An exposed β-strand poses a double chemical problem: its backbone needs hydrogen-bond partners, and its nonpolar side chains need shelter from water. The site considered here, on a right-handed beta helix domain-containing protein from Bacillota, presents both. All structures and binding effects below come from computational prediction, and none is measured.

Target sequence: MAVINVTPQMDITALIASNNVNEGDILLLEEGIYFQAVNVSKNYIRIIAKGPGVILYGKGTLSAAFTLSDVTGVAIEGIKIRHYSNNGILIESGSGNRIIDNKINNMISDGIAVVSSSGNLVWKK

Starting minibinder, 63 residues: DITVEATPNKIVIYLSDDLSVSIKSKFTKEQIEKIKEQAKDPEKEGLRVDFNKDGKSTTLELV

Co-folded model of the target and the binder:
């Protein structure tokens, strides 16, 4: 288990896919505004806000802040998500993912969409 | 307050002003009634979503 510090200038999708991130690792997001659509491609990755000022911002054009497709045991924690054109978080295929203490508003569609997956848990705090 | 918007093909659960969860599936009247009744319980703070492997049903439970 490694803790990897992430800044707004780092491409999180590419980072997760790289050899630098392994299952069980924690991505600790430094405060700032991230203009990204993040695809989580590995199991057991935890993406955690370092403080209350971590904002993912879609500018009304990016589809979803996080897409969890066919992954297991992923956690998204403590992140503010705003202005995505479809969803804040999309969970499809896979299992056991946890969405905890996020603030998701100003979406064109639903905040979190869950499709064809099991054992997913969403907590408001 | 937890609020529920439901049709036979989609349920949207508002866990708070800043958090909604949308589930597209086939839902029976009984499932819809159950989740709406659970939403009245002030101790409920989260939602568990299970989509069965056979693709025929989705289970929702407020926790």
């Amino acid at each position: 288990m490694a803790v990897i510090n992430v800044t707004p200038q780092m491409d999180i999708t590419a980072l997760i896919a790289s050899n630098n991130v392994n299952e069980g690792d924690i991505l600790l997001l430094e405060e700032g505004i991230y203009f990204q659509a993040v695809n989580v491609s590995k199991n057991y990755i935890r993406i955690i806000a370092k403080g209350p000022g971590v904002i993912l911002y879609g500018k009304g054009t990016l589809s979803a802040a996080f897409t969890l497709s066919d992954v297991t045991g992923v956690a998204i924690e403590g992140i503010k998500i705003r202005h995505y054109s479809n969803n804040g978080i999309l969970i499809e295929s896979g299992s056991g993912n946890r969405i905890i203490d996020n603030k998701i508003n100003n979406m064109i569609s639903d905040g979190i969409a869950v499709v064809s997956s099991s054992g997913n848990l969403v907590w408001k705090k | 307050d937890i609020t529920v918007e439901a049709t036979p093909n989609k349920i949207v659960i508002y866990l708070s002003d800043d958090l909604s969860v949308s589930i597209k599936s086939k839902f029976t009247k009984e499932q819809i009634e159950k989740i709406k009744e659970q939403a009245k319980d002030p101790e409920k703070e989260g939602l568990r979503v299970d989509f069965n492997k056979d693709g025929k049903s989705t289970t929702l439970e407020l926790v």

Binder strand 3 pairs with target I112 and V114, while strand 4 runs along target S117 to K124. Throughout, residues numbered above 100 belong to the target and all others to the binder.

## Mutant 1

Problem: The substitutions are S to K at position 22, L to E at 47, D to E at 50 and F to K at 51. S22 hydrogen-bonds to D110, L47 pairs with V122, D50 touches S118, and F51 covers S116 and S117. Does binding improve?

Solution: No, predicted binding regresses, and no reliable complex emerges. New charges in the pairing strands may be costly to bury.

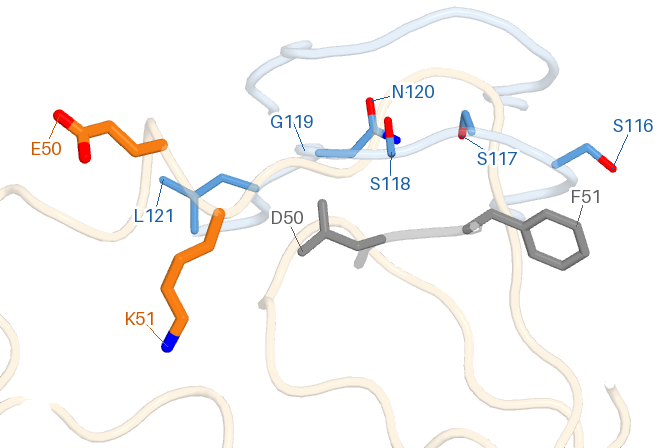
F to K at 51 and D to E at 50, overlaid on the earlier pose near S116 to L121, with old side chains gray, new ones orange and target residues blue. These views use one predicted model apiece and draw its polar contacts as dashes; the description keeps to bonds found in a majority of the models.

## Mutant 2

Problem: L15 touches V122, D18 meets K103 to N105, L19 rests on I104 and I112, and V49 on V114. Should I prioritize L to R at position 15, D to E at 18, L to M at 19 and V to I at 49?

Solution: No, predicted binding falls. The binder's placement is uncertain, but arginine may suit nonpolar V122 poorly.

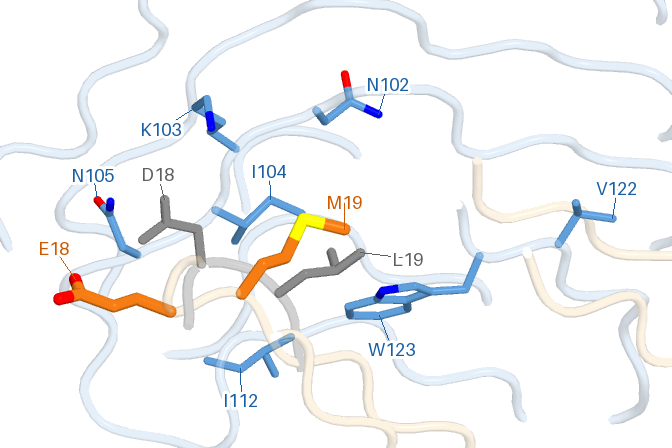
L to M at 19 and D to E at 18, near K103, I104 and I112.

## Mutant 3

Problem: This mutant has I to V at position 13, S to G at 22, R to L at 48 and V to L at 63. I13 lacks steady target contact, S22 bonds to D110, R48 grazes N120 and L121, and V63 touches W123. Is binding weaker?

Solution: No, it is predicted to be stronger, and this becomes the best design so far. L48 lies against G119 and L121, L63 still meets W123, and G22 gives up D110 but keeps its backbone pairing. D50 and F51 gain hydrogen bonds to S118. Covering L121 plausibly helps, though no substitution is tested alone.

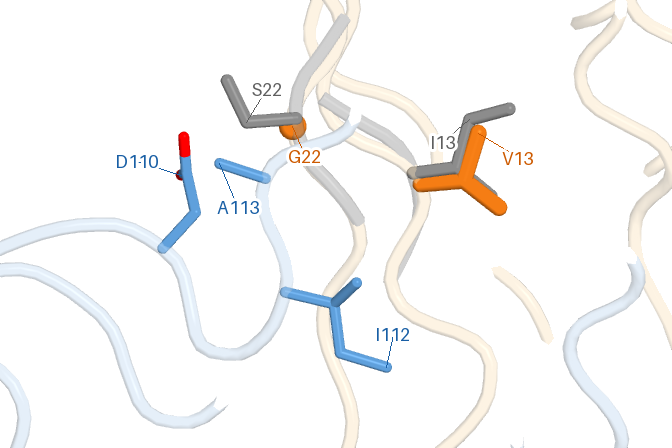
S to G at 22 and I to V at 13, with D110, I112 and A113.

## Mutant 4

Problem: K10 forms a salt bridge with D110, V21 contacts I112 and V122, and D50 bonds to S118. Do K to N at position 10, V to A at 21 and D to A at 50 improve binding?

Solution: No, the prediction is a large regression, with no dependable pose. The shorter side chains probably sacrifice both charge pairing and nonpolar packing.

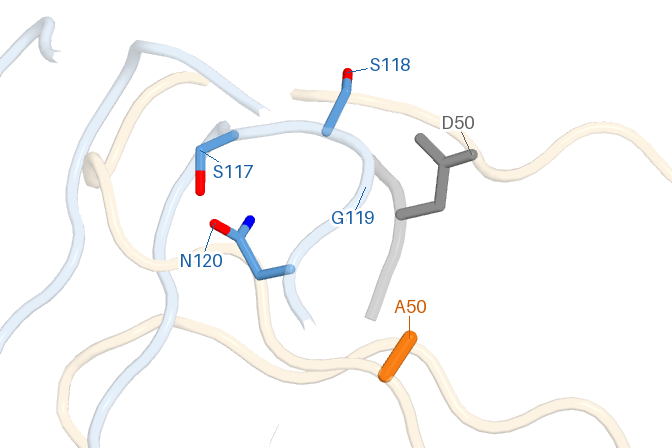
D to A at 50, overlaid on the earlier pose near S118 and G119.

## Mutant 5

Problem: Consider S to D at position 20, G to L at 22, L to N at 48 and F to W at 51. S20 bonds to the G111 backbone, G22 pairs with I112 and V114, L48 covers L121, and F51 spans V114 to S117. Is this worth prioritizing?

Solution: No, computed binding falls sharply and the complex is unresolved. Crowding and lost cover for L121 are possible causes.

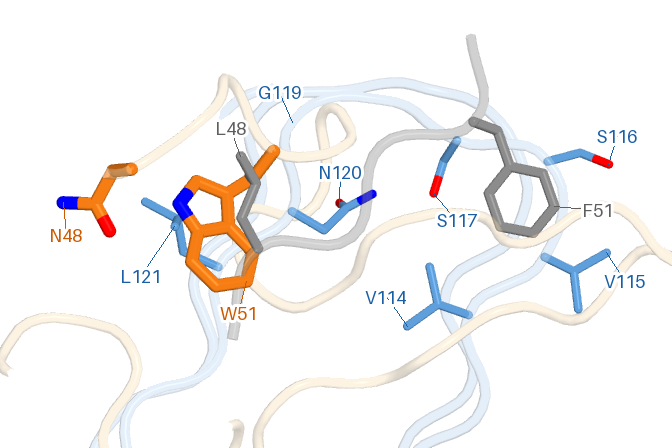
F to W at 51 and L to N at 48, overlaid on the earlier pose near V114 to S117 and L121.

## Mutant 6

Problem: S20 bonds to G111, and E45 lies along W123 and K124. Do S to I at position 20 and E to V at 45 weaken binding?

Solution: Yes, predicted binding is far weaker, with no trustworthy pose. Isoleucine lacks serine's hydrogen-bonding hydroxyl, and valine removes a negative charge near K124; either could matter.

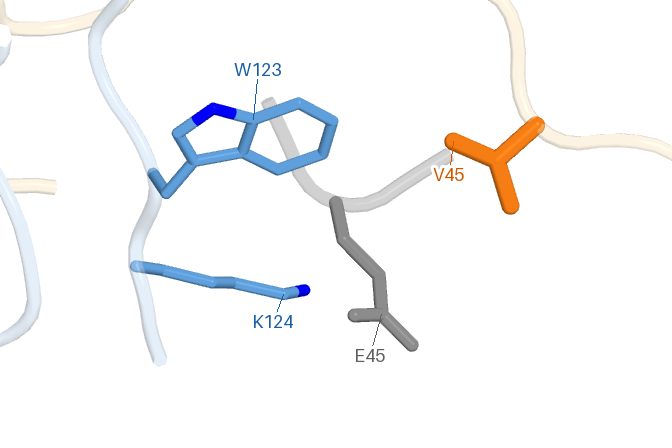
E to V at 45, overlaid on the earlier pose beside W123 and K124.

## Mutant 7

Problem: Take L to F at position 19, I to L at 23, V to A at 49 and F to W at 51. L19 sits among I104, I112, V122 and K124, while I23 grazes V114, which V49 and F51 cover. Is this an improvement?

Solution: No, modelled binding is much worse, and the binder cannot be placed reliably. The larger rings may not fit, and alanine may leave a gap.

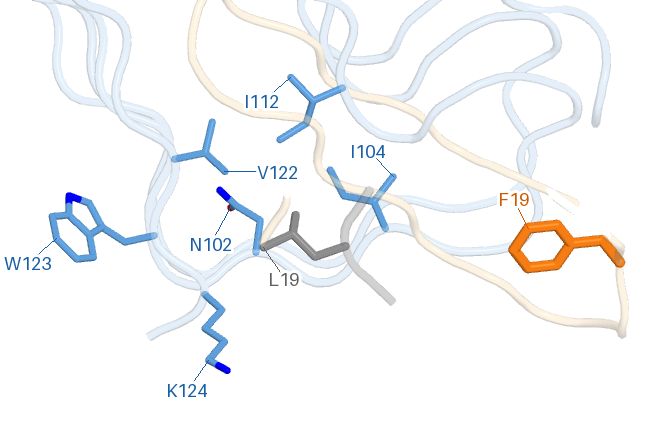
L to F at 19, overlaid on the earlier pose among I104, I112 and V122.

## Mutant 8

Problem: E45 and L63 contact W123, G46 brushes it, and F51 spans V114 to S117. Should I prioritize E to L at position 45, G to M at 46, F to I at 51 and L to I at 63?

Solution: No, expected binding falls. M46 reaches L121 and W123, but L45 keeps only its backbone bond, I63 leaves W123, and I51 no longer packs against V115 or S117. These losses seem to outweigh the gain.

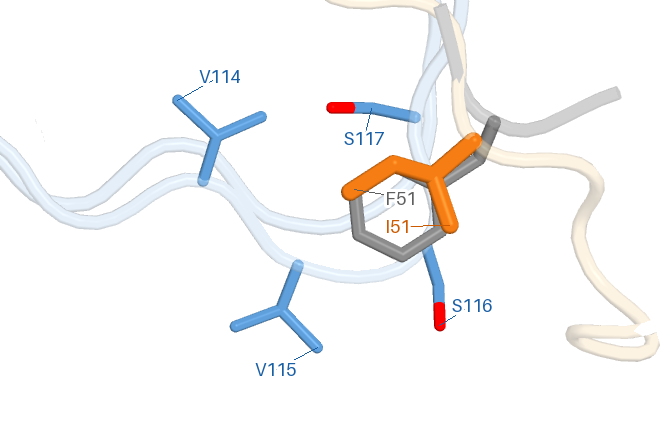
F to I at 51, beside V114 to S117.

## Mutant 9

Problem: L15 touches V122, D18 touches K103, and E45 meets W123 and K124. Do L to I at position 15, D to N at 18 and E to D at 45 make a weaker binder?

Solution: Yes, far weaker in the prediction, which settles on no clear pose. Even these conservative substitutions may remove attraction to K103 or shorten the reach toward K124.

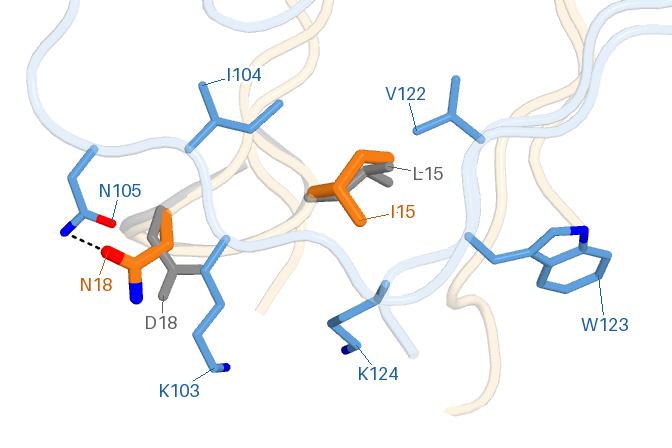
D to N at 18 and L to I at 15, near K103, I104 and V122.

## Mutant 10

Problem: The substitutions are K to D at position 44, E to R at 45, V to M at 49 and D to E at 50. K44 skims K124, E45 lies against it, V49 contacts V114, and D50 bonds to S118. Does binding improve?

Solution: No, computed binding regresses badly, leaving the interface uncertain. R45 may repel K124, and methionine may fit poorly against V114.

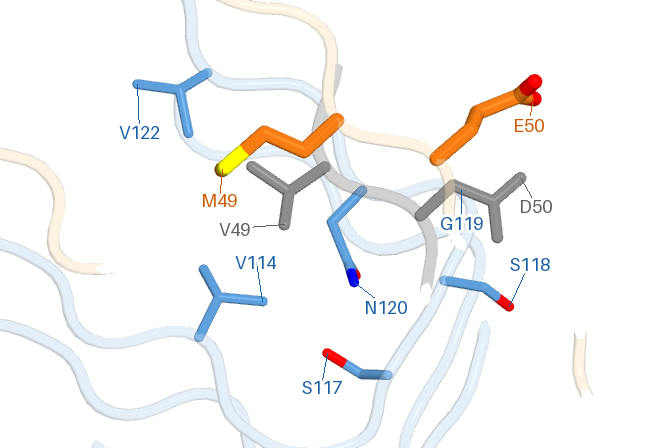
V to M at 49 and D to E at 50, near V114 and S118.

## Mutant 11

Problem: D18 contacts K103, G22 pairs with I112 and V114, and L48 covers L121. Do D to S at position 18, G to V at 22 and L to S at 48 deserve priority?

Solution: No, predicted binding drops steeply, without a credible pose. S48 probably leaves L121 exposed, and valine may crowd the paired strands.

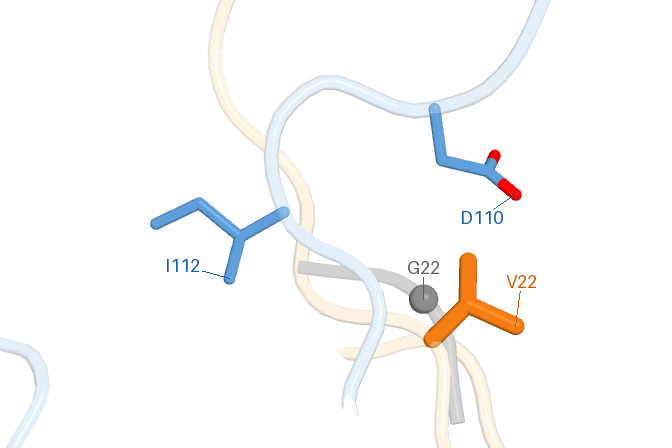
G to V at 22, near D110 and I112.

## Mutant 12

Problem: Here G to V at position 22 joins V to H at 49, F to V at 51 and L to I at 63. G22, V49 and F51 all meet V114, and L63 touches W123. Is binding weaker?

Solution: Yes, modelled binding is much weaker, and the binder's position is unclear. Changing several neighbours of V114 may undo the packing around it.

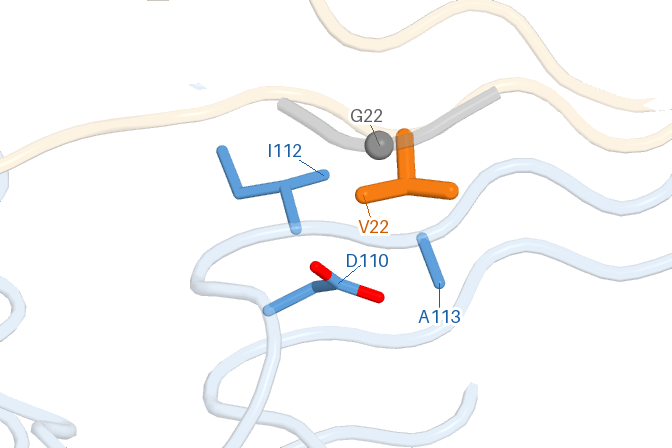
G to V at 22, with D110, I112 and A113.

## Mutant 13

Problem: L15 contacts V122, E45 meets W123 and K124, and F51 spans V114 to S117. Are L to V at position 15, E to M at 45 and F to V at 51 an improvement?

Solution: No, a regression is predicted. V15 trades V122 for K124, M45 adds contact with K125, and V51 loses packing against V115 and S117. As in mutant 8, a smaller side chain seems a poor replacement for the ring.

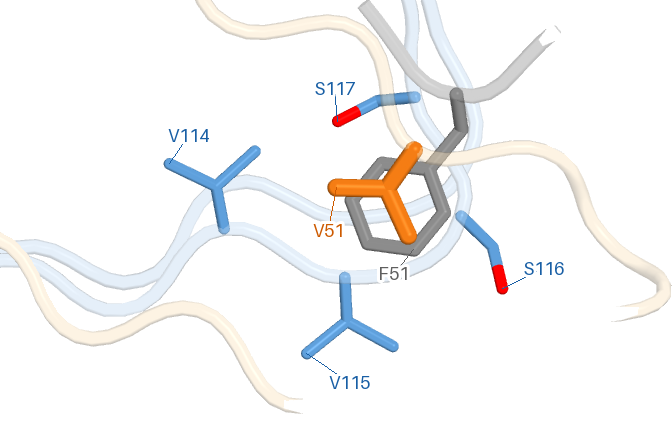
F to V at 51, beside V114 to S117.

## Mutant 14

Problem: V12 touches D110, while loop residues E43 and N52 have no lasting target contact. Should I prioritize V to K at position 12, E to K at 43 and N to D at 52?

Solution: Yes, predicted binding rises, and all three substitutions enter the best design so far. K12 joins K10 in forming a salt bridge to D110. V49 gains a hydrogen bond to N120 but loses one to G119, and D50 loses its bond to S118. Charge pairing is the likeliest benefit, although the loop substitutions may contribute.

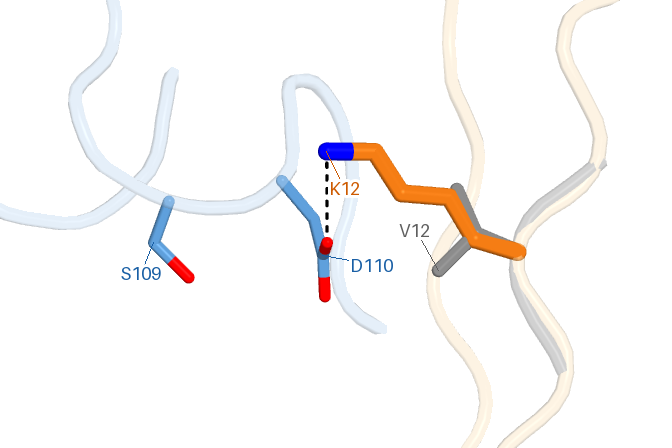
V to K at 12, beside S109 and D110.

## Mutant 15

Problem: I23 only grazes V114, and L47 meets V122 through its backbone. Do I to M at position 23 and L to A at 47 weaken binding?

Solution: Yes, computed binding is far weaker. Both positions keep their contacts, so the interface does not explain the loss. The original side chains may support the binder's own fold.

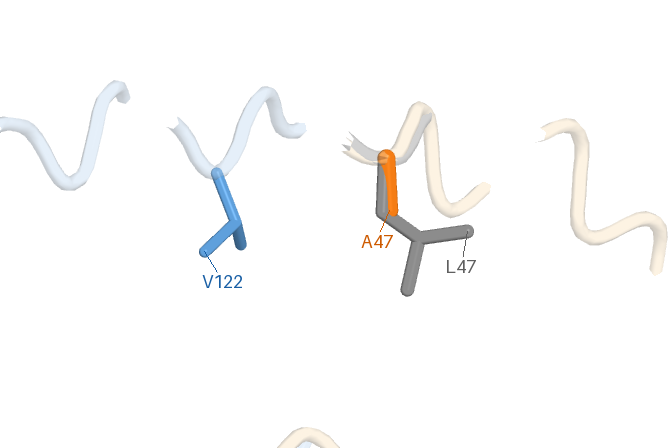
L to A at 47, opposite V122.

## Mutant 16

Problem: Neither S57, in a loop, nor T58, in strand 5, steadily touches the target. Do S to G at position 57 and T to V at 58 improve binding?

Solution: Yes, an improvement is predicted, and both enter the best design so far. Neither gains a target contact that would explain it. Glycine may ease a turn while valine steadies the strand.

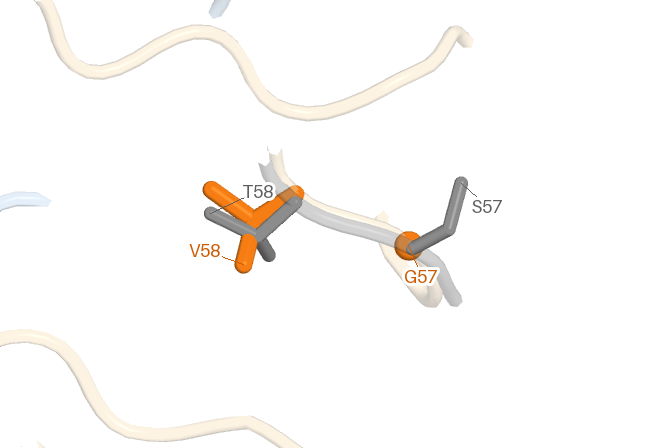
S to G at 57 and T to V at 58, with no target residue close enough to show.

## Mutant 17

Problem: L15 touches V122, D18 touches K103, and F51 covers V114 to S117. Should I prioritize L to Q at position 15, D to E at 18 and F to Y at 51?

Solution: No, expected binding falls greatly, with no convincing complex. Added polar groups may be unwelcome near V122 and V114.

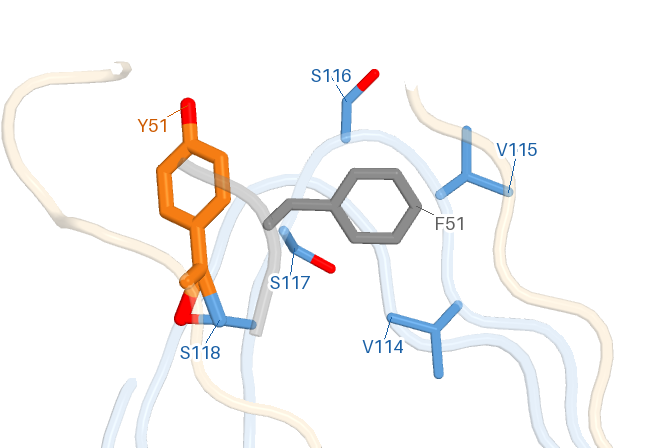
F to Y at 51, beside V114 to S118.

## What the predictions favor

The best design overall combines mutants 3, 14 and 16. It has a confidently modelled interface and is predicted to bind far better than the start.

Final sequence: DITVEATPNKIKVYLSDDLSVGIKSKFTKEQIEKIKEQAKDPKKEGLLVDFDKDGKGVTLELL

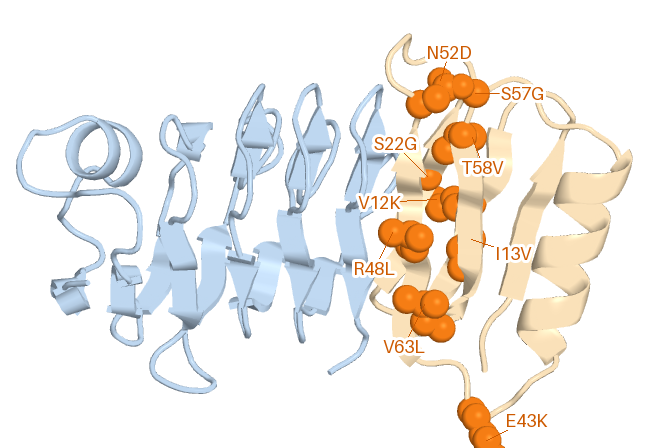
The final complex, with the target pale blue, the binder pale orange and side chains that differ from the start as orange spheres.

The predictions favor backbone pairing through binder positions 18, 20 and 22 on one side and 45, 47, 49 and 51 on the other. Nonpolar side chains complete the fit: L15, L19 and V21 cover the patch formed by target I104, I112 and V122, V49 and F51 cover V114, L48 meets L121, and L63 meets W123.

Around this core, they favor lysines at 10 and 12 facing target D110, serine at 20 for the G111 backbone, glycine at 22, and acidic residues at 18, 45 and 50. They also favor keeping I23, L47, G57 and V58, possibly for the binder's fold.

They disfavor bulk at 22, polar residues at 15 or 48, and replacements for E45, V49 or F51. Because every mutant combines substitutions, these preferences for individual positions remain inferences.